Designing a helical minibinder against a hemerythrin-like protein

The target, a hemerythrin-like domain-containing protein from Pseudomonadota: MADLIEWQSHLNLGIAPLDYQHRELAGMLNLLGNALADPGHDHAELLQRIHRHARAHFLYEEKLMLSIGFRDSVGHQREHTMLLAELTSLTRAVVAGQAPLDHEFMSSLRHWFLAHLVTSDREFAACYLLANPVDDTAPEH

The starting minibinder, 82 residues long: SKELIYLINRFLKYFNRIIRRYKLILKFYEQAKNSGDGEDKEELIKIILKLIKNIVEEIEDIKEISKEIKEVVKEEIKKEKQ

Modelled complex:
Amino acid sequence: MADLIEWQSHLNLGIAPLDYQHRELAGMLNLLGNALADPGHDHAELLQRIHRHARAHFLYEEKLMLSIGFRDSVGHQREHTMLLAELTSLTRAVVAGQAPLDHEFMSSLRHWFLAHLVTSDREFAACYLLANPVDDTAPEH
Amino acid sequence: SKELIYLINRFLKYFNRIIRRYKLILKFYEQAKNSGDGEDKEELIKIILKLIKNIVEEIEDIKEISKEIKEVVKEEIKKEKQ
């Protein structure tokens, strides 16, 4: 079965810690998707790991936003709150046996991950890179 | 008008965000009502309160967009009478 999220270079923001965290989260989603056929796997534990990673990742993003005085940091924080609440709702439904952990559920998680990354995170990254110009190639600066 | 359609579209986008939060609140509220005391009920309430706070803040954004819409409509009526 192909991975739920095939990482491609256009998904990188150009901010190494964020790119690493995004790849880790994609890897966890792929692990969950590959574990669907394994009834011995603790799917609830994987979902809770994904939630903890997403929460830590969003807090890290918010710290970077504050470090540059990002103008739309409040709107971004509201987005993170909504995305975490959506993930909590999906997780609770699976744990309570009210929704199956199946390919349609995994498609919802894929959409959840990619929608935030390709819209809100790219907007922030563009501002961050402008505020933190990359190239210090001069002999001393 | 082109400007009016743009502003209405912005209004609808903000309103859709509020609808998304409202639907989450309803789900968590039903879970909190059915939850036994000390079973994450406090965590559900914390999530609900964060979502309510966000809705209140987004309502302020909608109020500003609504003011812009009213001004554009007012100007368009003025032009038609001239």

The site lay along a target helix, where Met82 and the small Ala85 offered a nonpolar patch among the charged Arg78, Glu86 and Arg92. The binder covered it with two helices. Its helix 1 laid Arg20, Arg21, Leu24 and Phe28 over the middle of the site, while its helix 2 formed salt bridges at either end, from Asp40 to target Arg92 and from Glu57 and Asp61 to target Arg78.

Every structure and outcome described here was a computer prediction, and none was measured at the bench. Each variant was made from the best design so far, called the template, and compared with it. All mutations were in the binder, and the starting design was the first template.

1. The mutations p.Leu24Met and p.Glu58Gln replaced a helix 1 leucine resting on target Ala85 and Glu86 and a helix 2 glutamate lying against target Arg78. The variant underperformed the template badly in silico. It could not be placed reliably on the target, so its contacts were unknown. A more flexible side chain at 24 or the loss of charge at 58 could have been responsible.

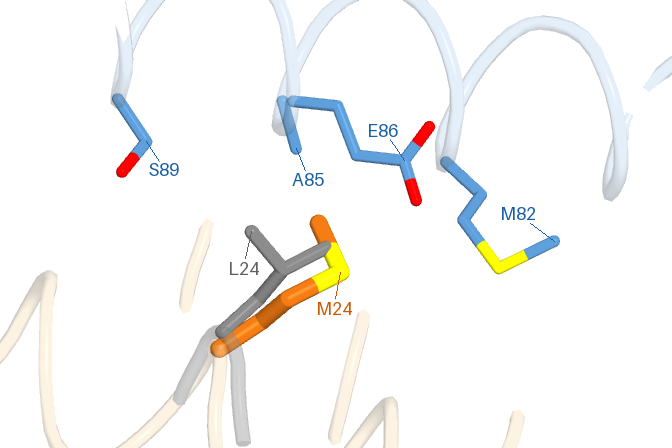
The p.Leu24Met mutation, overlaid on the template's pose, with the old side chain gray, the new one orange, and target Met82, Ala85, Glu86 and Ser89 blue. Each close-up shows one of several predicted models, with close polar atoms joined by dashes; the discussion ignores those that don't recur across predictions.

2. In p.Arg20Thr with p.Glu57Gln, both original residues formed salt bridges: Arg20 on helix 1 with target Glu86, and Glu57 on helix 2 with target Arg78. Arg20 also leaned on target Met82. This was a much poorer predicted binder, with no dependable binding arrangement. Neutralizing a charge partner on each helix plausibly removed too much of what aligned the two proteins.

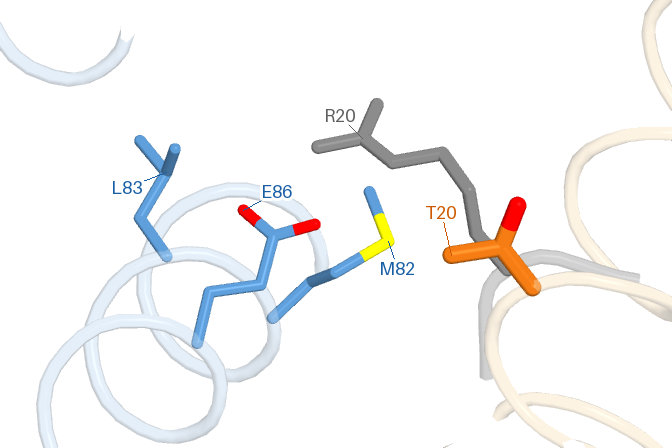
The p.Arg20Thr mutation, overlaid on the template's pose, with target Met82, Leu83 and Glu86.

3. Two tyrosines entered through p.Leu24Tyr and p.Ile47Tyr. Leu24 had sat against target Ala85 and Glu86, while Ile47 on helix 2 had only grazed target Ala85 and Thr88. In silico the variant underperformed by a wide margin, and its position on the target was uncertain. There may have been too little room around target Ala85 for bulky rings with polar tips.

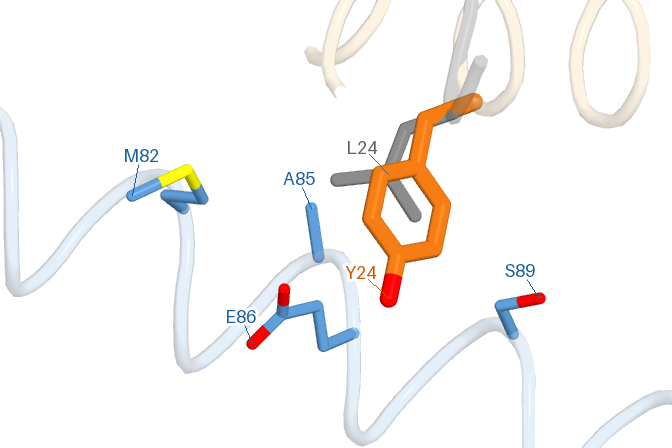
The p.Leu24Tyr mutation, overlaid on the template's pose, with target Met82, Ala85, Glu86 and Ser89.

4. Next came p.Phe28Tyr and p.Leu51Phe. Phe28 on helix 1 had covered target Ala85, Thr88 and Ser89, and Leu51 had reached the same alanine from helix 2. The result was a far poorer predicted binder, for which no trustworthy complex emerged. Both mutations added bulk at one spot, again suggesting crowding, though neither was tested alone.

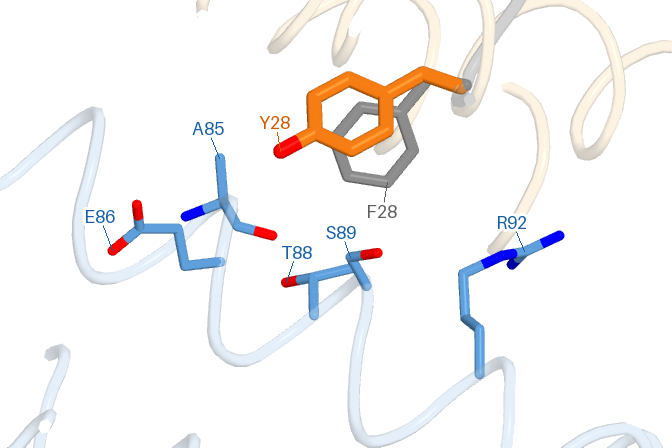
The p.Phe28Tyr mutation, overlaid on the template's pose, with target Ala85, Glu86, Thr88, Ser89 and Arg92.

5. On helix 2, p.Leu49Lys changed a residue with no persistent target contact, and p.Glu58Asp shortened the acid beside target Arg78. The variant performed about as well as the template in silico and was not kept. Asp58 formed a salt bridge with that arginine, and binder Lys13 gained a hydrogen bond to target Ser120 and a salt bridge to target Glu123. Binder Arg17, however, came near the like charge of target Arg78, perhaps offsetting those gains.

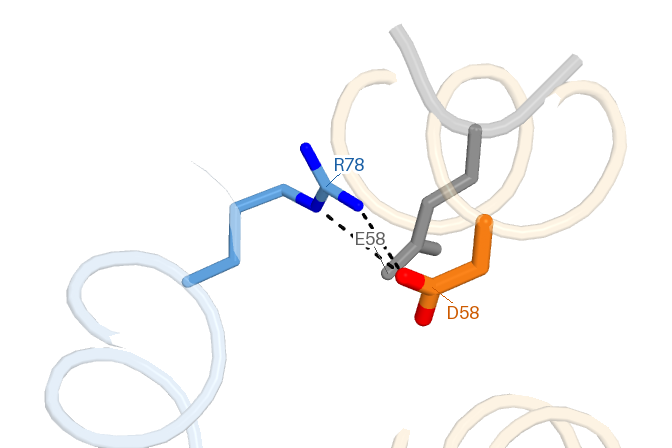
The p.Glu58Asp mutation beside target Arg78.

6. The pair p.Lys50Arg and p.Glu58Ala also altered helix 2, where Lys50 had brushed target Thr81 and Glu58 had lain against target Arg78. The variant underperformed severely in silico and yielded no reliable pose. Both variants that had neutralized position 58 fared badly, whereas aspartate was tolerated. This suggested a need for an acid there, although each carried a second mutation.

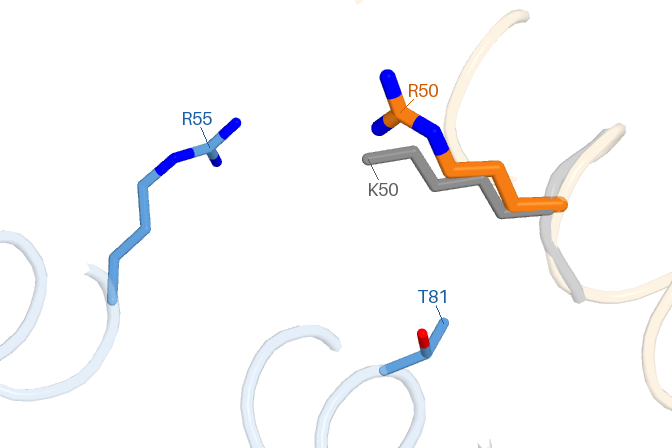
The p.Lys50Arg mutation, overlaid on the template's pose, with target Arg55 and Thr81.

7. Helix 1 received p.Arg21Met and p.Asn34Gln. Arg21 had touched target Arg78 and Met82 and hydrogen-bonded to the Arg78 backbone, while Asn34 had no regular partner. The variant greatly outperformed the template in silico and took its place. Met21 rested on target Met82, and Gln34 hydrogen-bonded to target Gln98. Binder Arg10 and Tyr14 also engaged Asp72 in a target loop, by a salt bridge and a hydrogen bond respectively. Methionine probably suited a nonpolar spot beside a positive charge, and glutamine offered extra reach, but their contributions could not be separated.

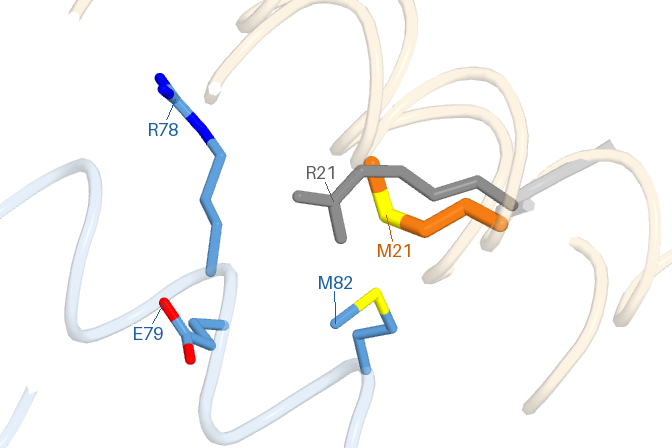
The p.Arg21Met mutation with target Arg78, Glu79 and Met82.

8. With p.Phe28Ala and p.Leu44Ser, small residues replaced the ring over target Ala85, Thr88 and Ser89 and a helix 2 leucine against target Arg92. This was a poorer predicted binder than the new template. Ala28 made no lasting contact, while Ser44 hydrogen-bonded to target Arg92. Binder Glu43 also touched that arginine, and binder Gln31 switched its hydrogen bond from it to the backbone of target Ser89. These contacts apparently did not repay the lost nonpolar surface.

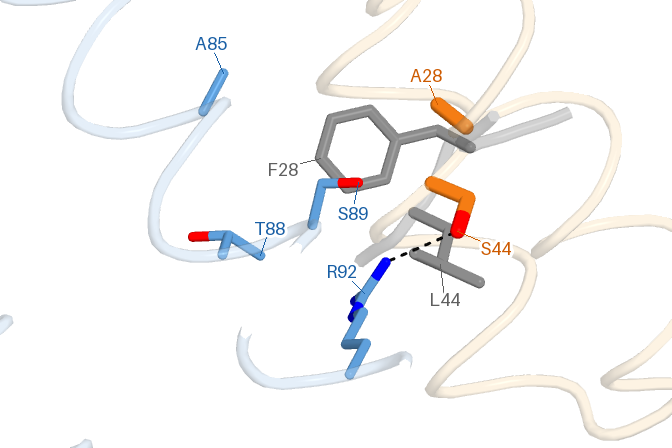
The p.Phe28Ala and p.Leu44Ser mutations with target Ala85, Thr88, Ser89 and Arg92.

9. The mutations p.Arg17Met and p.Glu57Ile exchanged charged residues for nonpolar ones. Arg17 on helix 1 had lain across target Gly75, Arg78, Glu79 and Met82, with a hydrogen bond to the Gly75 backbone and a salt bridge to Glu79. Binder Glu57 had paired with target Arg78. The variant underperformed in silico. Met17 still touched target Arg78, Glu79 and Met82, and Ile57 touched Arg78, but both salt bridges and the hydrogen bond were gone. Packing alone seemed an inadequate substitute.

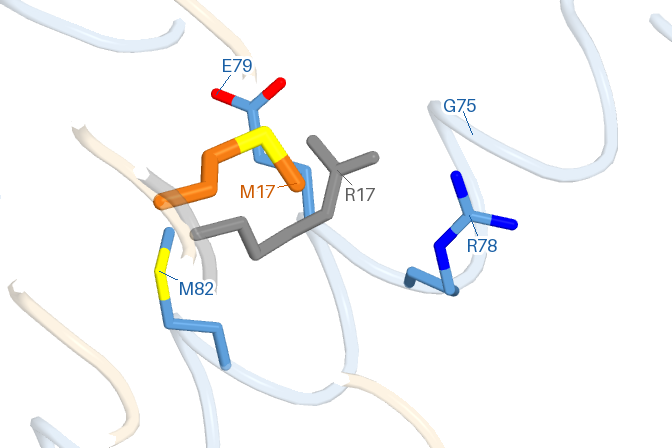
The p.Arg17Met mutation with target Gly75, Arg78, Glu79 and Met82.

10. In this variant, p.Arg20Glu reversed the charge facing target Met82 and Glu86, and p.Leu44Phe enlarged the residue against target Arg92. It proved a far poorer predicted binder, without a credible docked structure. Repulsion between binder Glu20 and target Glu86 was a likely cause, though the added ring may have contributed.

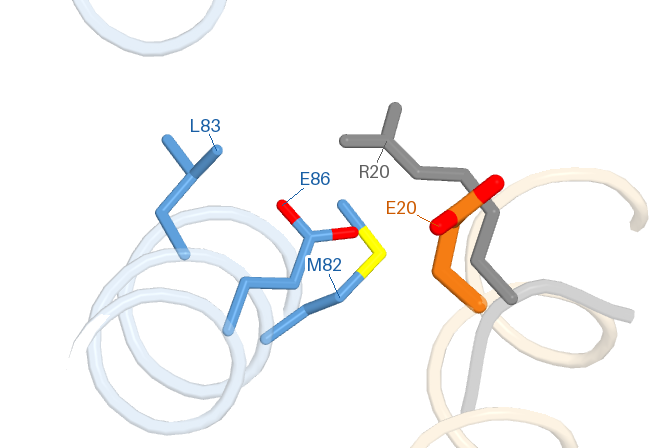
The p.Arg20Glu mutation, overlaid on the template's pose, with target Met82, Leu83 and Glu86.

11. On helix 1, p.Glu3His and p.Arg20Gln replaced the salt-bridge partners of target Arg71 and Glu86, respectively. In silico, the variant underperformed the template. His3 had no consistent target contact, and Gln20 kept the arginine's contact with target Met82 but not its salt bridge. The loss of either ion pair could have explained the decline.

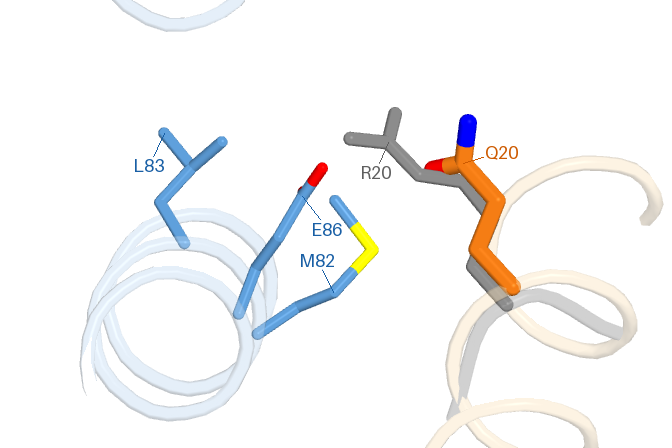
The p.Arg20Gln mutation with target Met82, Leu83 and Glu86.

12. The next pair was p.Arg10Leu and p.Leu44Met. Arg10 on helix 1 had formed a salt bridge with target Asp72 while sitting near the positive target Arg71, and Leu44 had rested on target Arg92. The variant was a better predicted binder and became the template. Leu10 lay against target Asp72, and Met44 stayed on target Arg92. Elsewhere, binder Arg20 gained a salt bridge to target Glu79, binder Arg17 was no longer close to target Arg78, and binder Gln31 let go of target Arg92. Relief of repulsion may have outweighed the lost contacts, but neither mutation was isolated.

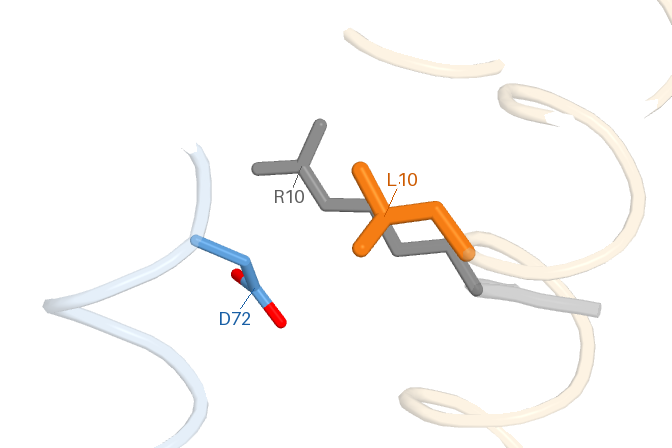
The p.Arg10Leu mutation beside target Asp72.

13. The single mutation p.Leu51Ala trimmed a helix 2 residue that, in this template, only skimmed target Ala85. The variant underperformed drastically in silico and had no well-defined place on the target. So light a contact did not explain so large an effect. Leu51 may also have braced the binder's helices against each other.

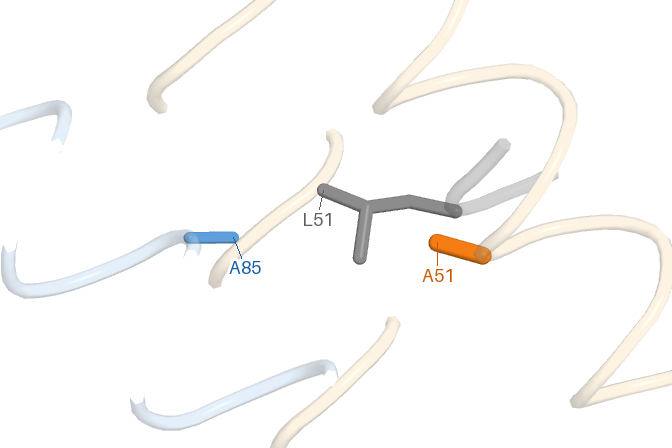
The p.Leu51Ala mutation beside target Ala85.

14. Another lone mutation, p.Asn16Val, changed a helix 1 residue that had no stable contact with the target. The variant outperformed the template in silico and was carried forward. Val16 had no such contact either, and binder Arg20 lost its salt bridge to target Glu79, so the contacts did not account for the gain. An effect on the binder's own fold was possible.

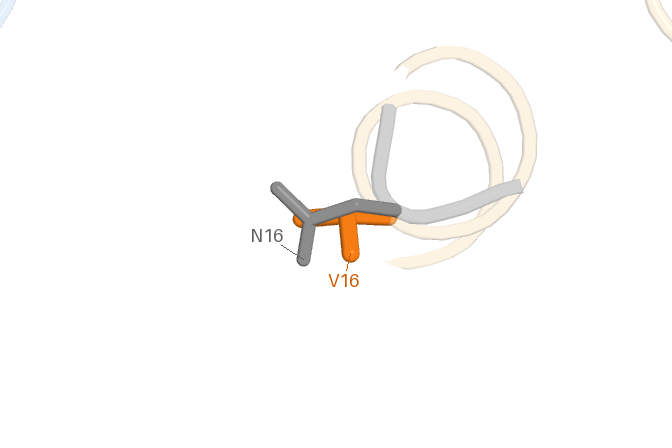
The p.Asn16Val mutation, with no target residue near enough to be drawn.

15. With p.Asn54Lys, a longer, positive side chain replaced a helix 2 asparagine nestled against target Arg78. A much poorer predicted binder resulted. Lys54 made only glancing contact with target Arg78 and Thr81, while binder Met21 now touched that arginine and binder Arg17 again came near it. The lysine probably brought unwelcome positive charge to a place where the binder's acids held the target arginine.

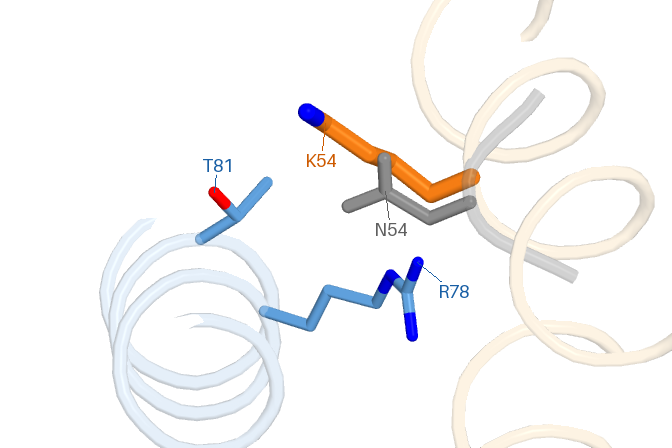
The p.Asn54Lys mutation with target Arg78 and Thr81.

16. The mutation p.Arg17Leu replaced the arginine that hydrogen-bonded to the backbone of target Gly75, paired with target Glu79 and touched target Met82. The variant underperformed heavily in silico. Leu17 retained only packing against Glu79, and binder Lys13 left target Glu123 to form a salt bridge with Glu79 instead. Together with variant 9, this suggested that position 17 needed arginine's reach and its charged, hydrogen-bonding tip.

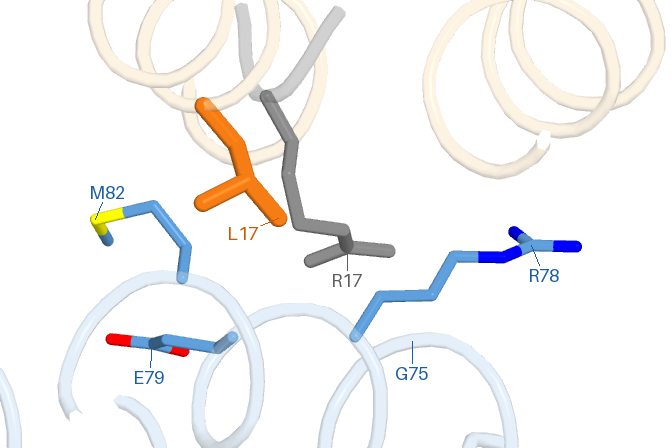
The p.Arg17Leu mutation with target Gly75, Arg78, Glu79 and Met82.

17. Here p.Leu24Met returned on its own, at the leucine lying on target Ala85 and Glu86. It gave a poorer predicted binder. Met24 touched the same two residues, and binder Arg20 regained a salt bridge to target Glu79, so no lost contact explained the result. Branched leucine may have fitted more snugly, or cost less to hold still, than flexible methionine.

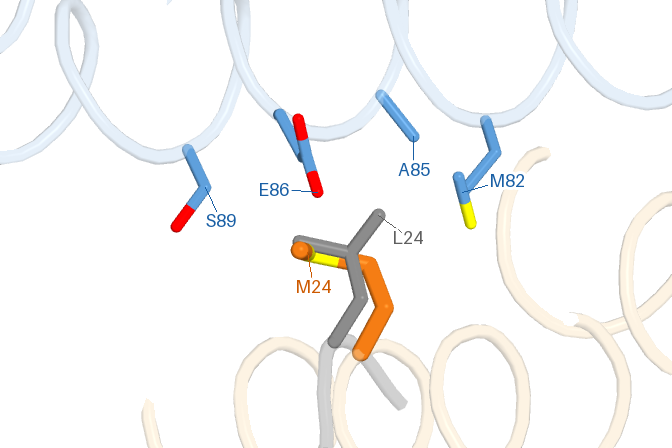
The p.Leu24Met mutation with target Met82, Ala85, Glu86 and Ser89.

18. The mutations p.Arg20Ile and p.Asp40Thr changed the helix 1 partner of target Glu86 and the helix 2 partner of target Arg92. In silico the variant underperformed sharply. Ile20 preserved the contact with target Met82, Thr40 scarcely reached target Arg92, and both salt bridges vanished. Every replacement of Arg20 had accompanied a decline, which pointed to the value of its charge, although it was never mutated alone.

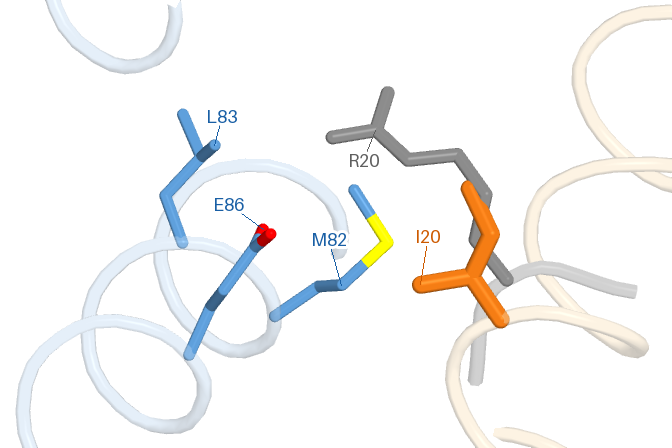
The p.Arg20Ile mutation with target Met82, Leu83 and Glu86.

19. On helix 2, p.Met44Ile altered the residue resting on target Arg92, and p.Glu58Asp shortened an acid that both lay against target Arg78 and formed a salt bridge with it. The variant roughly matched the template in silico and was not adopted. Ile44 kept its contact, Asp58 kept the salt bridge, and binder Gln31 regained packing and a hydrogen bond with target Arg92. As in variant 5, charge seemed to matter more than length at position 58.

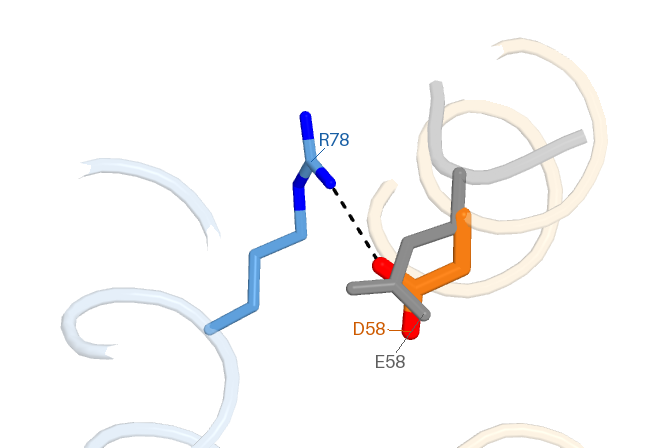
The p.Glu58Asp mutation beside target Arg78.

The best design overall was variant 14, carrying p.Arg10Leu, p.Asn16Val, p.Arg21Met, p.Asn34Gln and p.Leu44Met. It was a far better predicted binder than the starting design, and its interface was modelled with confidence.

Its sequence: SKELIYLINLFLKYFVRIIRMYKLILKFYEQAKQSGDGEDKEEMIKIILKLIKNIVEEIEDIKEISKEIKEVVKEEIKKEKQ

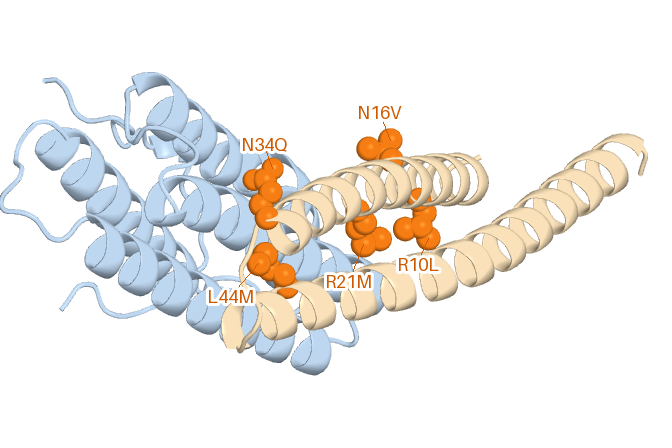
The whole final complex, with the target pale blue, the binder pale orange, and side chains that differ from the start as orange spheres.

Against this target, the predictions favored a closely fitted nonpolar center, with binder Met21 on target Met82 and binder Leu24, Phe28 and Leu51 around target Ala85. Around that center they favored complementary charges: binder Arg17 and Arg20 facing target Glu79 and Glu86, binder acids at 57, 58 and 61 around target Arg78, and binder Asp40 facing target Arg92, with a medium-sized nonpolar residue at 44 alongside. At the edges, the favored design paired its Glu3 with target Arg71, its Leu10 and Tyr14 with target Asp72, and its Gln34 with target Gln98. Single mutations gave the clearest support to binder Arg17, Leu24, Leu51, the neutral Asn54 and, outside the contact surface, Val16. The other preferences rested on paired mutations or on modelled contacts alone. The predictions disfavored enlarging or hollowing out the cluster around target Ala85, removing the salt bridges along the target helix, and bringing more positive charge close to target Arg78.